The target was a cupin from Actinomycetes, or possibly one domain of it.

Target sequence: MTDLATGPGPAAGTALLSAAGDGVDRHLSDLLATAANGAPACYLADPGAARAACEGGSDPVLYTAHRDILPPTRALGAEWFADLCVYRPGRLPGGELNRSIGHWNTPAQLEVFEVLSGRVLMITAWHDPSGTPVLNWEACEPGDLVAVPFGAWHQTSVLDGPATVFNIYTDLPGTEQQHTSRHAAQHAEVKYRSSAPVEITAIRAGTGFTLTGSRRGRDHWGRGVRAVEPAWLREAVGPKGLVALHTSACADRMSRLVDAARTHLPQAQPRPEGDRP

Starting minibinder sequence: MSLEDSVKIVVKLLKKEGYATTIYNNLKELKKFKKELLKYIDEKEYDIKEKQDGNPKLIVEKKE

Predicted starting complex, target first:
């Protein structure tokens, strides 16, 4: 299979979207939502400016989520799902980067992202075994891969938009949470409104970016630098990328990805009460 | 958005939160950002550190 046009980039995302339906729009007002405990669902640098923009007669679309952008496949006794998010260019009111809402994954969920176009900052956060919040970030270009630590919170911020981000995910067998479909209507409402373990935001700074946030989170902003992409992830996914991996549904490659992820990814310790203030 | 405009937004957030870390792909661009930043903040009030473990970073924190 030699194809000079293969690999991540605008052509791959464009092909997927040409066959896609409308998707689900996410709006600025979704970032202003209140979590079940009464706290803001998202930390924003200037929530007043965001609220004023919404009240001024506009509630702009920030990104569109296309669930099942490719048909689910079955491998290793589980269903594997594939989604695509298309992020609009621009910034939030107050100057911070456009972004996804963010949510916690279940401990059973393996989720891998591939950037198809644009540039994004992938943020993951979790509690280590001692209960201490940990924050990681990856500045990603087209072709880059990110695997979410098991049970971690994650969010995407747009460095250079428009951006297109593809992901696959499954609930691994042997956990109590694998019985529920990922596409059940109610899960997105609850999961997307859960607060992150740290309050952080990002803004564009010339060709770079700035991270800032509440004092509570700053002691755990330890990594701060995109490491060389881990060889295990690229090896497991393969040179043709995540779209090709999902389309092939090859049990051997899916098994190698699962085994590599279990070996190399952190096991987040999301406290059952840790999502509450 | 110009470098100056970006820096002004960073300064506003830095004064609000007391802490910011700015990351670039190369040191030359980080030093341009630092030069512009210093037009708006006082080194007597903020600790400023450069780190290069991986990407160049400028860490700015309000002094006690």
């Amino acid at each position: 299979m030699t194809d000079l046009a293969t690999g991540p980039g605008p052509a791959a995302g464009t092909a997927l979207l040409s066959a896609a339906g409308d998707g689900v729009d996410r709006h600025l007002s979704d970032l202003l939502a209140t979590a079940a405990n009464g706290a803001p669902a998202c930390y924003l640098a200037d929530p007043g400016a965001a609220r004023a923009a919404c009240e001024g007669g506009s509630d702009p679309v920030l990104y569109t989520a296309h669930r099942d952008i490719l048909p689910p496949t079955r491998a290793l006794g589980a269903e594997w799902f594939a989604d695509l998010c298309v992020y609009r260019p621009g910034r939030l009111p107050g100057g911070e980067l456009n972004r996804s809402i963010g949510h916690w994954n279940t401990p059973a969920q393996l989720e891998v992202f591939e950037v198809l176009s644009g540039r994004v900052l992938m943020i993951t956060a979790w509690h280590d075994p001692s209960g201490t919040p940990v924050l990681n970030w990856e500045a990603c270009e087209p072709g880059d891969l990110v695997a979410v630590p098991f049970g971690a919170w994650h969010q995407t911020s747009v460095l250079d938009g428009p951006a297109t981000v593809f992901n696959i995910y499954t609930d691994l067998p042997g956990t109590e949470q694998q019985h529920t479909s990922r596409h059940a209507a109610q899960h997105a409402e609850v999961k997307y409104r859960s607060s992150a373990p740290v309050e952080i935001t990002a803004i564009r700074a010339g060709t770079g970016f700035t991270l800032t946030g509440s004092r509570r989170g700053r002691d755990h902003w330890g990594r701060g630098v995109r490491a060389v992409e881990p060889a295990w992830l690229r090896e497991a996914v393969g040179p043709k990328g995540l779209v090709a991996l999902h389309t092939s549904a090859c049990a051997d490659r899916m098994s190698r990805l699962v085994d590599a992820a279990r070996t190399h990814l952190p096991q987040a310790q999301p406290r059952p009460e840790g999502d509450r203030p | 958005m110009s470098l100056e405009d970006s820096v002004k937004i960073v300064v506003k957030l830095l004064k609000k939160e007391g802490y910011a870390t700015t990351i670039y792909n190369n040191l030359k661009e980080l030093k341009k950002f630092k030069k512009e930043l210093l037009k708006y903040i006082d080194e007597k009030e903020y600790d400023i550190k450069e780190k290069q473990d991986g990407n160049p970073k400028l860490i700015v924190e309000k002094k006690e």

All structures and binding effects described here were predicted by computation, and none was measured.

The first variant changed the binder's lysine 57 to isoleucine, and predicted binding worsened sharply. Lys57, on the third strand, had only grazed the target's Gly224 and Val225, and isoleucine found no lasting partner. Elsewhere, the binder's Tyr24 lost its hold on the target's Ala205 and Thr207. The starting design remained the template.

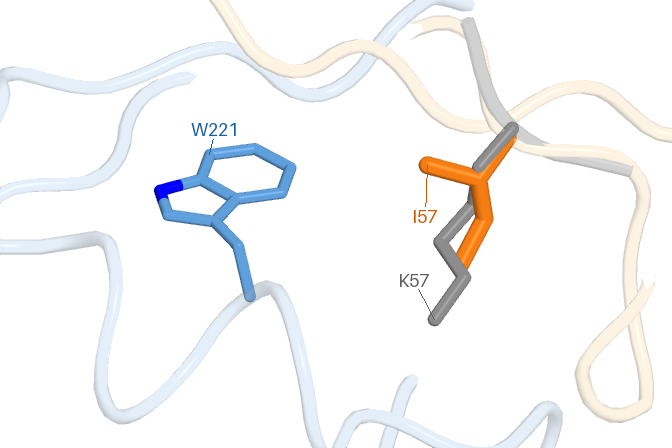
Lysine 57 to isoleucine near the target's Trp221, with the old binder laid onto the new pose, the old side chain gray, the new one orange and target residues blue. In every panel, a dashed line is a polar contact in that particular model; some don't hold up in repeat predictions, and the text doesn't count them.

Changing serine 6 to proline produced much weaker predicted binding. In the binder's first helix, Ser6 had rested against the target's Ala205, whereas proline merely brushed it and Arg204. The binder's Met1 also left the target's Arg91. Proline lacks an amide hydrogen and restricts the backbone, so it may have disturbed the seating of the helix.

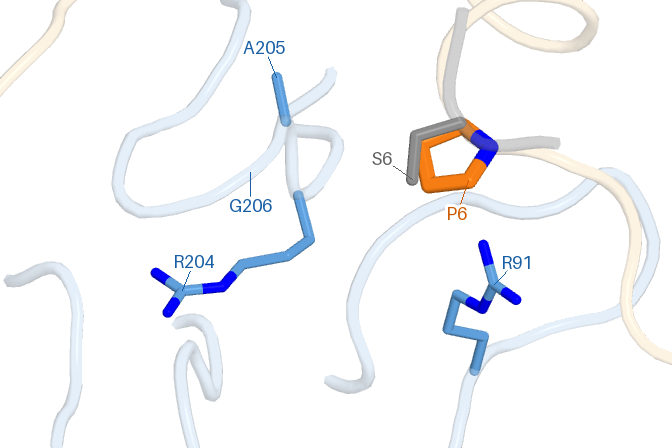
Serine 6 to proline, with the target's Arg91, Arg204, Ala205 and Gly206.

After the swap of lysine 57 to phenylalanine, the predicted affinity was far lower. Like isoleucine, the ring made no persistent contact. The binder's Asn55 gained a hydrogen bond to the target's Arg226, but its Tyr19 parted from the target's Trp221 and its Tyr24 lost the bond to Ala205.

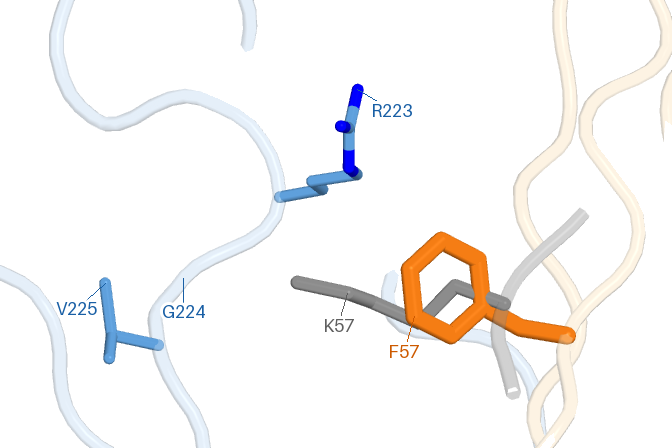
Lysine 57 to phenylalanine, with the target's Arg223, Gly224 and Val225.

With isoleucine 23 changed to threonine, modelled binding deteriorated greatly. Ile23, on the binder's first strand, had nestled against the target's Trp137, Phe209 and Leu211 while pairing backbones with Phe209. The variant could not be placed reliably on the target, which suggested that a smaller, polar side chain served this hydrophobic patch poorly.

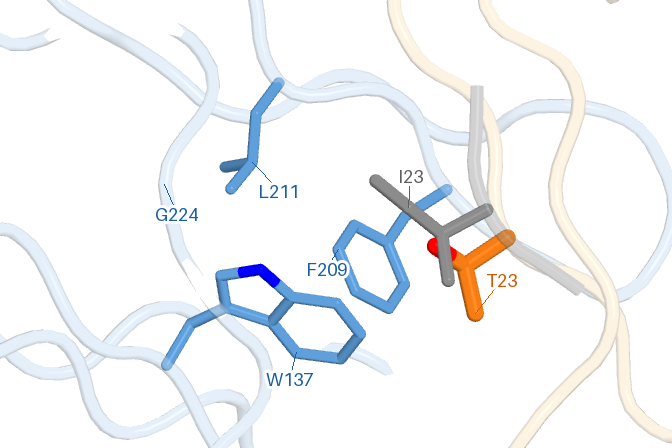
Isoleucine 23 to threonine, with the target's Trp137, Phe209, Leu211 and Gly224.

The swap of aspartate 53 to leucine gave much weaker predicted binding. Asp53 lay in a binder loop and only skimmed the target's Val225, yet without it the binding arrangement became uncertain. So faint a contact did not explain the loss.

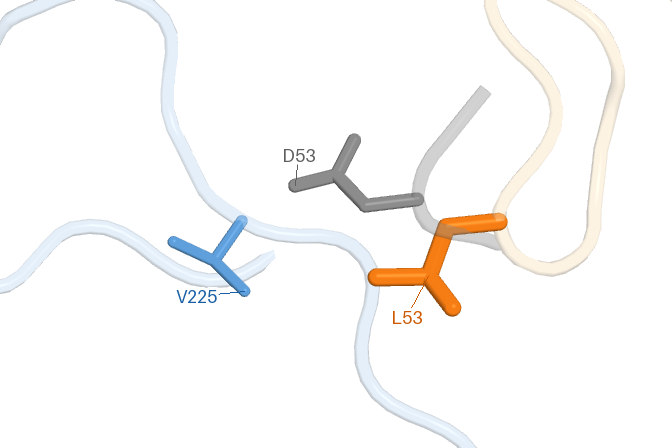
Aspartate 53 to leucine, with the target's Val225.

After lysine 57 was changed to valine, the expected affinity was lower, though less drastically than with the larger replacements. Valine gave up the lysine's glancing contacts, while the rest of the interface held and even grew. The contacts left the decline unexplained, but all three hydrophobic replacements had fared poorly, perhaps because this peripheral site suited a flexible, charged side chain.

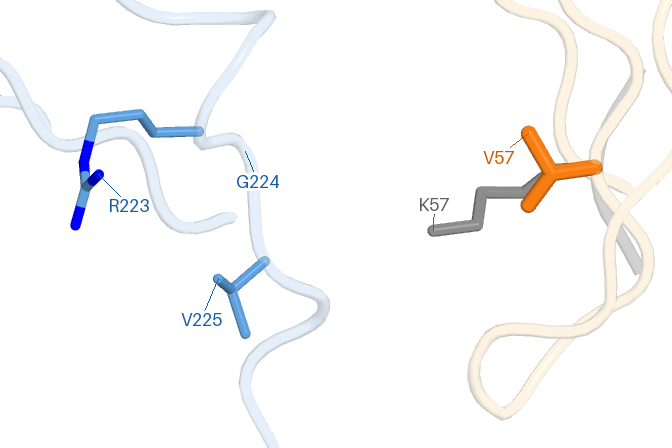
Lysine 57 to valine, with the target's Arg223, Gly224 and Val225.

When isoleucine 9 became phenylalanine, predicted binding worsened markedly. From the binder's first helix, Ile9 had touched the target's Gly95 and Ile203. The ring kept both and reached Ala45, Gly94 and Glu96 as well, but the binder's Val10, Tyr19 and Tyr24 each lost a contact. The extra bulk may have been accommodated at the expense of the fit elsewhere.

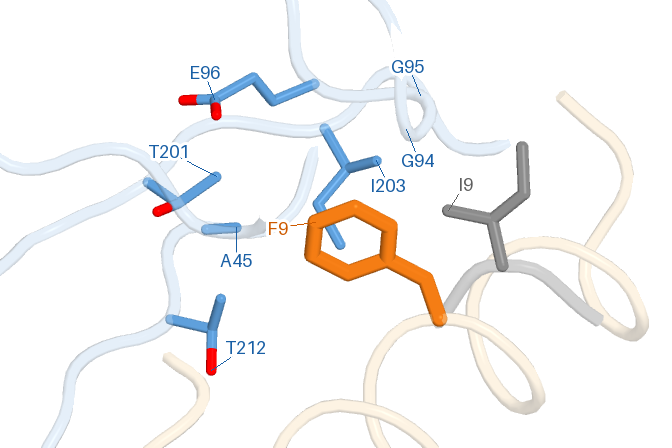
Isoleucine 9 to phenylalanine, with the target's Ala45, Gly94, Gly95, Glu96 and Ile203.

Changing serine 6 to threonine produced weaker modelled binding. Threonine still lay against the target's Ala205, and new hydrogen bonds appeared elsewhere, but the binder's Val10 left the target's Ile203 and its Tyr24 left Thr207. Together with the proline result, this suggested little tolerance for added bulk or rigidity here.

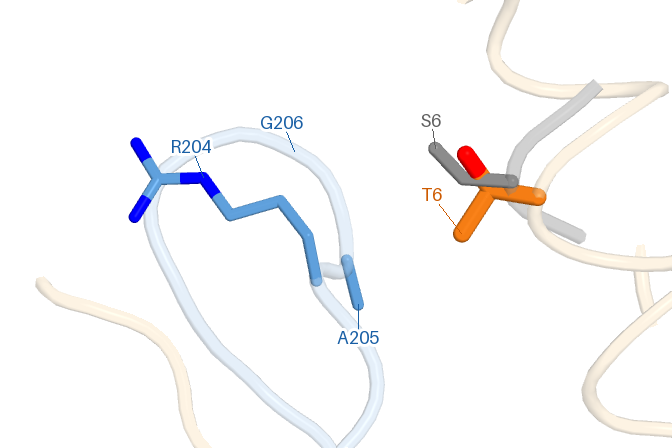
Serine 6 to threonine, with the target's Arg204, Ala205 and Gly206.

After the swap of aspartate 53 to phenylalanine, the computed affinity was much lower. As with leucine, a marginal contact with the target's Val225 gave way to a complex that could not be modelled with confidence. Aspartate often stabilizes turns, so both hydrophobic replacements may have unsettled the binder's own loop.

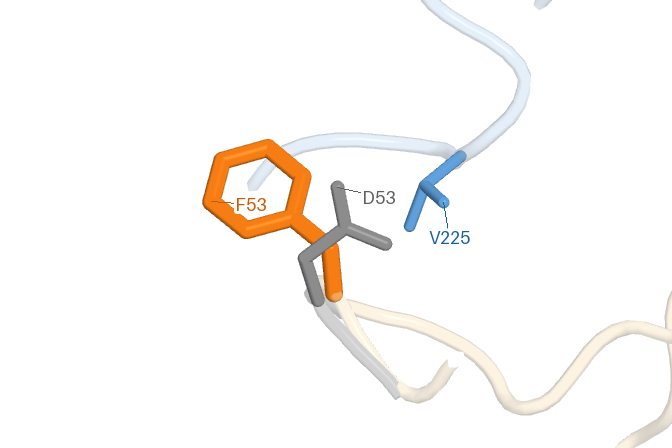
Aspartate 53 to phenylalanine beside the target's Val225, with the variant laid onto the earlier design's pose.

With isoleucine 59 changed to valine, predicted binding improved. Neither residue, on the binder's third strand, engaged the target consistently, so the contacts offered no explanation. This variant became the template.

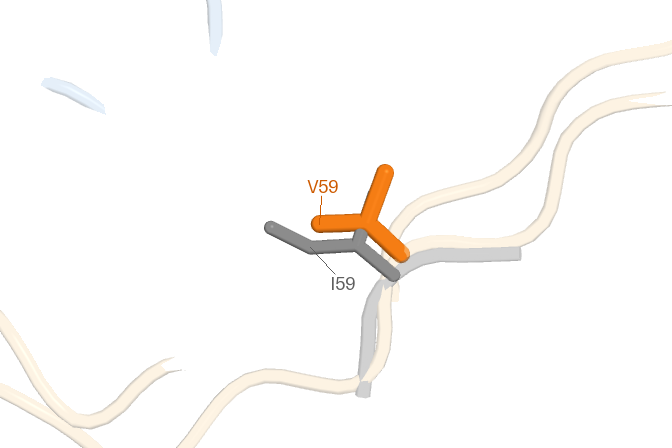
Isoleucine 59 to valine, with no target residue near enough to be drawn.

The swap of threonine 22 to aspartate produced tighter predicted binding. On the binder's first strand, Thr22 had hydrogen-bonded to the target's Thr210. Aspartate bonded to that residue through its backbone and formed a salt bridge with the target's Arg223. The binder shifted, bringing its Tyr24 against the target's Trp137 and Phe209 and drawing its Ile9 and Val10 away from Ile203. The charge pairing and the new aromatic contacts plausibly outweighed those losses. The variant, with Val59 and Asp22, became the template.

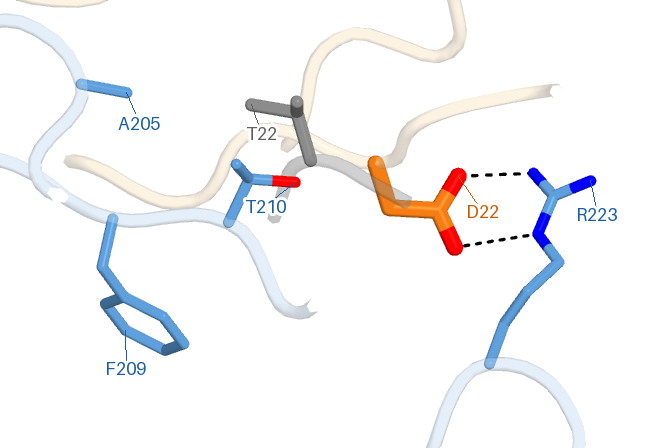
Threonine 22 to aspartate, with the target's Ala205, Phe209, Thr210 and Arg223.

After three simultaneous swaps, serine 6 to aspartate, glutamate 45 to aspartate and lysine 57 to isoleucine, the predicted affinity was far lower. The binder's Asp6 traded serine's hydrogen bonds to the backbone of the target's Arg204 and Gly206 for a salt bridge with Arg91. Its Ile57 reached the target's Trp137, while position 45 stayed out of the interface. The binder moved again, and its Asp22 lost both Thr210 and Arg223 on the target. No single swap could be blamed, although Ile57 had already fared badly alone. The template was retained.

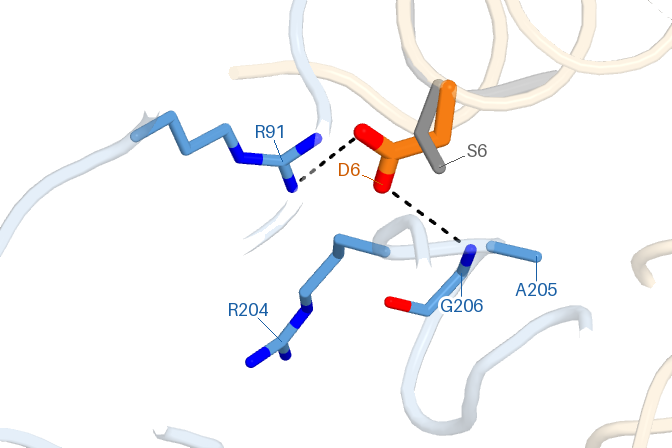
Serine 6 to aspartate, with the target's Arg91, Arg204, Ala205 and Gly206.

When lysine 16 to glutamine, tyrosine 19 to tryptophan and aspartate 22 to threonine were combined, modelled binding improved. In the binder's first helix, Gln16 hydrogen-bonded to the backbone of the target's Ala45, where Lys16 had been idle in the template. On the first strand, Tyr19 had touched the target's Arg218 and bonded to the backbone of Leu211. Trp19 spread across Ile200, Leu211, Thr212, Gly213, Arg218 and Arg223, with hydrogen bonds to Thr212 and Gly213.

The restored Thr22 gave up the salt bridge and bonded to the target's Thr210. As the binder repositioned, its Ile9 returned to the target's Ile203 and its Tyr24 left Trp137. This variant alone could not apportion the credit among the swaps. It became the template, carrying Gln16, Trp19 and Val59.

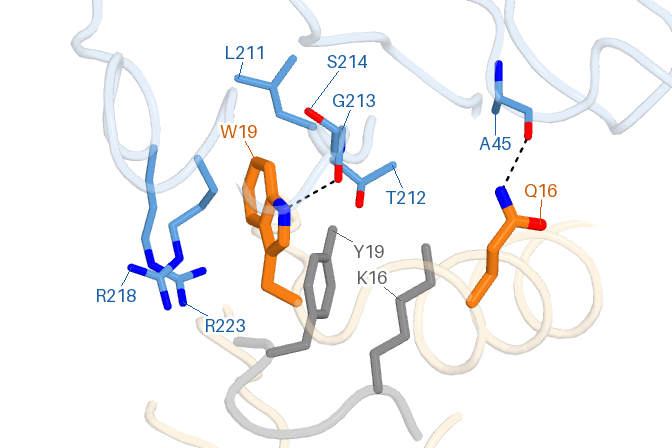
Tyrosine 19 to tryptophan and lysine 16 to glutamine, with the target's Ala45, Leu211, Thr212, Gly213, Arg218 and Arg223.

Returning tryptophan 19 to tyrosine produced much weaker predicted binding. Tyrosine hydrogen-bonded to the backbone of the target's Gly213, Ser214 and Arg218 and touched Trp221, but it no longer covered Ile200, Leu211 or Arg223. The binder's Ala20, Thr21 and Val59 also lost the target's Arg223. This isolated the value of tryptophan in the template, whose broader ring probably buried more hydrophobic surface and held that arginine within reach of its neighbors.

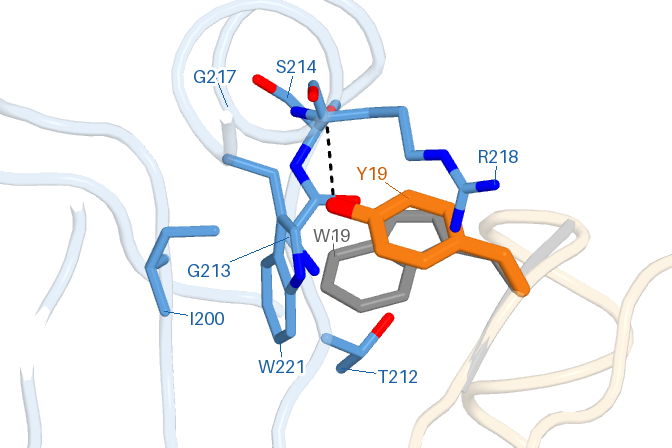
Tryptophan 19 to tyrosine, with the target's Ile200, Thr212, Gly213, Ser214, Arg218 and Trp221.

After threonine 22 was changed to histidine, the expected affinity was lower. Histidine kept a hydrogen bond to the target's Thr210 and leaned against it, but the binder's Ile9 lost the target's Ile203. Since threonine and aspartate had each served here, the site may have preferred a compact polar side chain.

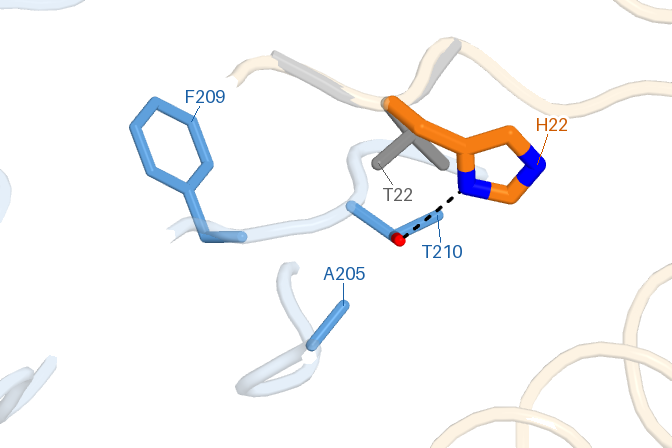
Threonine 22 to histidine, with the target's Ala205, Phe209 and Thr210.

With valine 60 changed to isoleucine, predicted binding held about level. Val60, on the binder's third strand, had just grazed the target's Arg223, and Ile60 hydrogen-bonded to it through the backbone. The added carbon apparently contributed little, and the template kept valine.

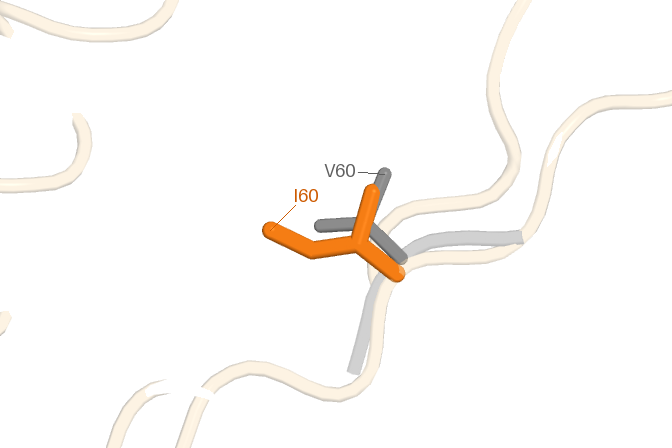
Valine 60 to isoleucine, with no target residue near enough to be drawn.

The best design overall therefore carried lysine 16 to glutamine, tyrosine 19 to tryptophan and isoleucine 59 to valine. Its interface was modelled with confidence, and it was predicted to bind far better than the starting design.

Final sequence: MSLEDSVKIVVKLLKQEGWATTIYNNLKELKKFKKELLKYIDEKEYDIKEKQDGNPKLVVEKKE

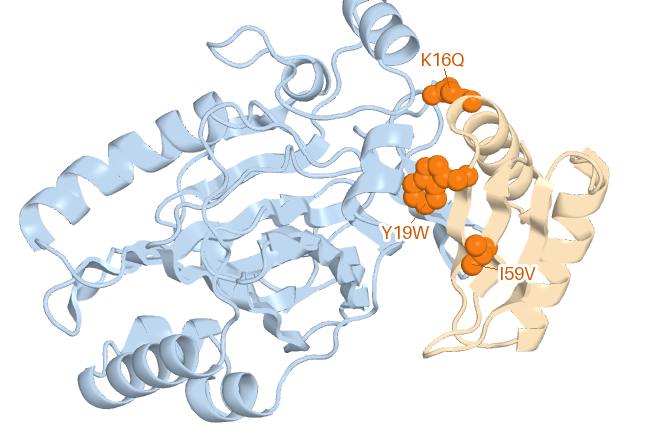
The final complex, with the target pale blue, the binder pale orange and the side chains that differ from the start as orange spheres.

The predictions favored a binder whose first strand paired with the target's Phe209 to Thr212. That strand wanted tryptophan at 19 to span Ile200, Leu211, Arg218 and Arg223, a compact polar residue at 22 facing Thr210, and hydrophobic isoleucine at 23 against Trp137 and Phe209. In the first helix, the favored arrangement placed a small serine at 6 beside the target's Ala205, and aliphatic Ile9 and Leu13 over its Ile203. Polar contacts completed the interface, though they were not tested singly: the binder's Lys12, Gln16 and Glu17 met the target's Asp46, Ala45 and Tyr43, and its Glu61 paired with Arg215, Arg218 and Arg223. Valine was preferred to isoleucine at binder position 59.

The predictions disfavored proline or threonine at binder position 6, phenylalanine at 9, tyrosine in place of Trp19, histidine at 22 and threonine at 23. They also disfavored hydrophobic replacements for the binder's Asp53 and Lys57, even though those residues scarcely met the target.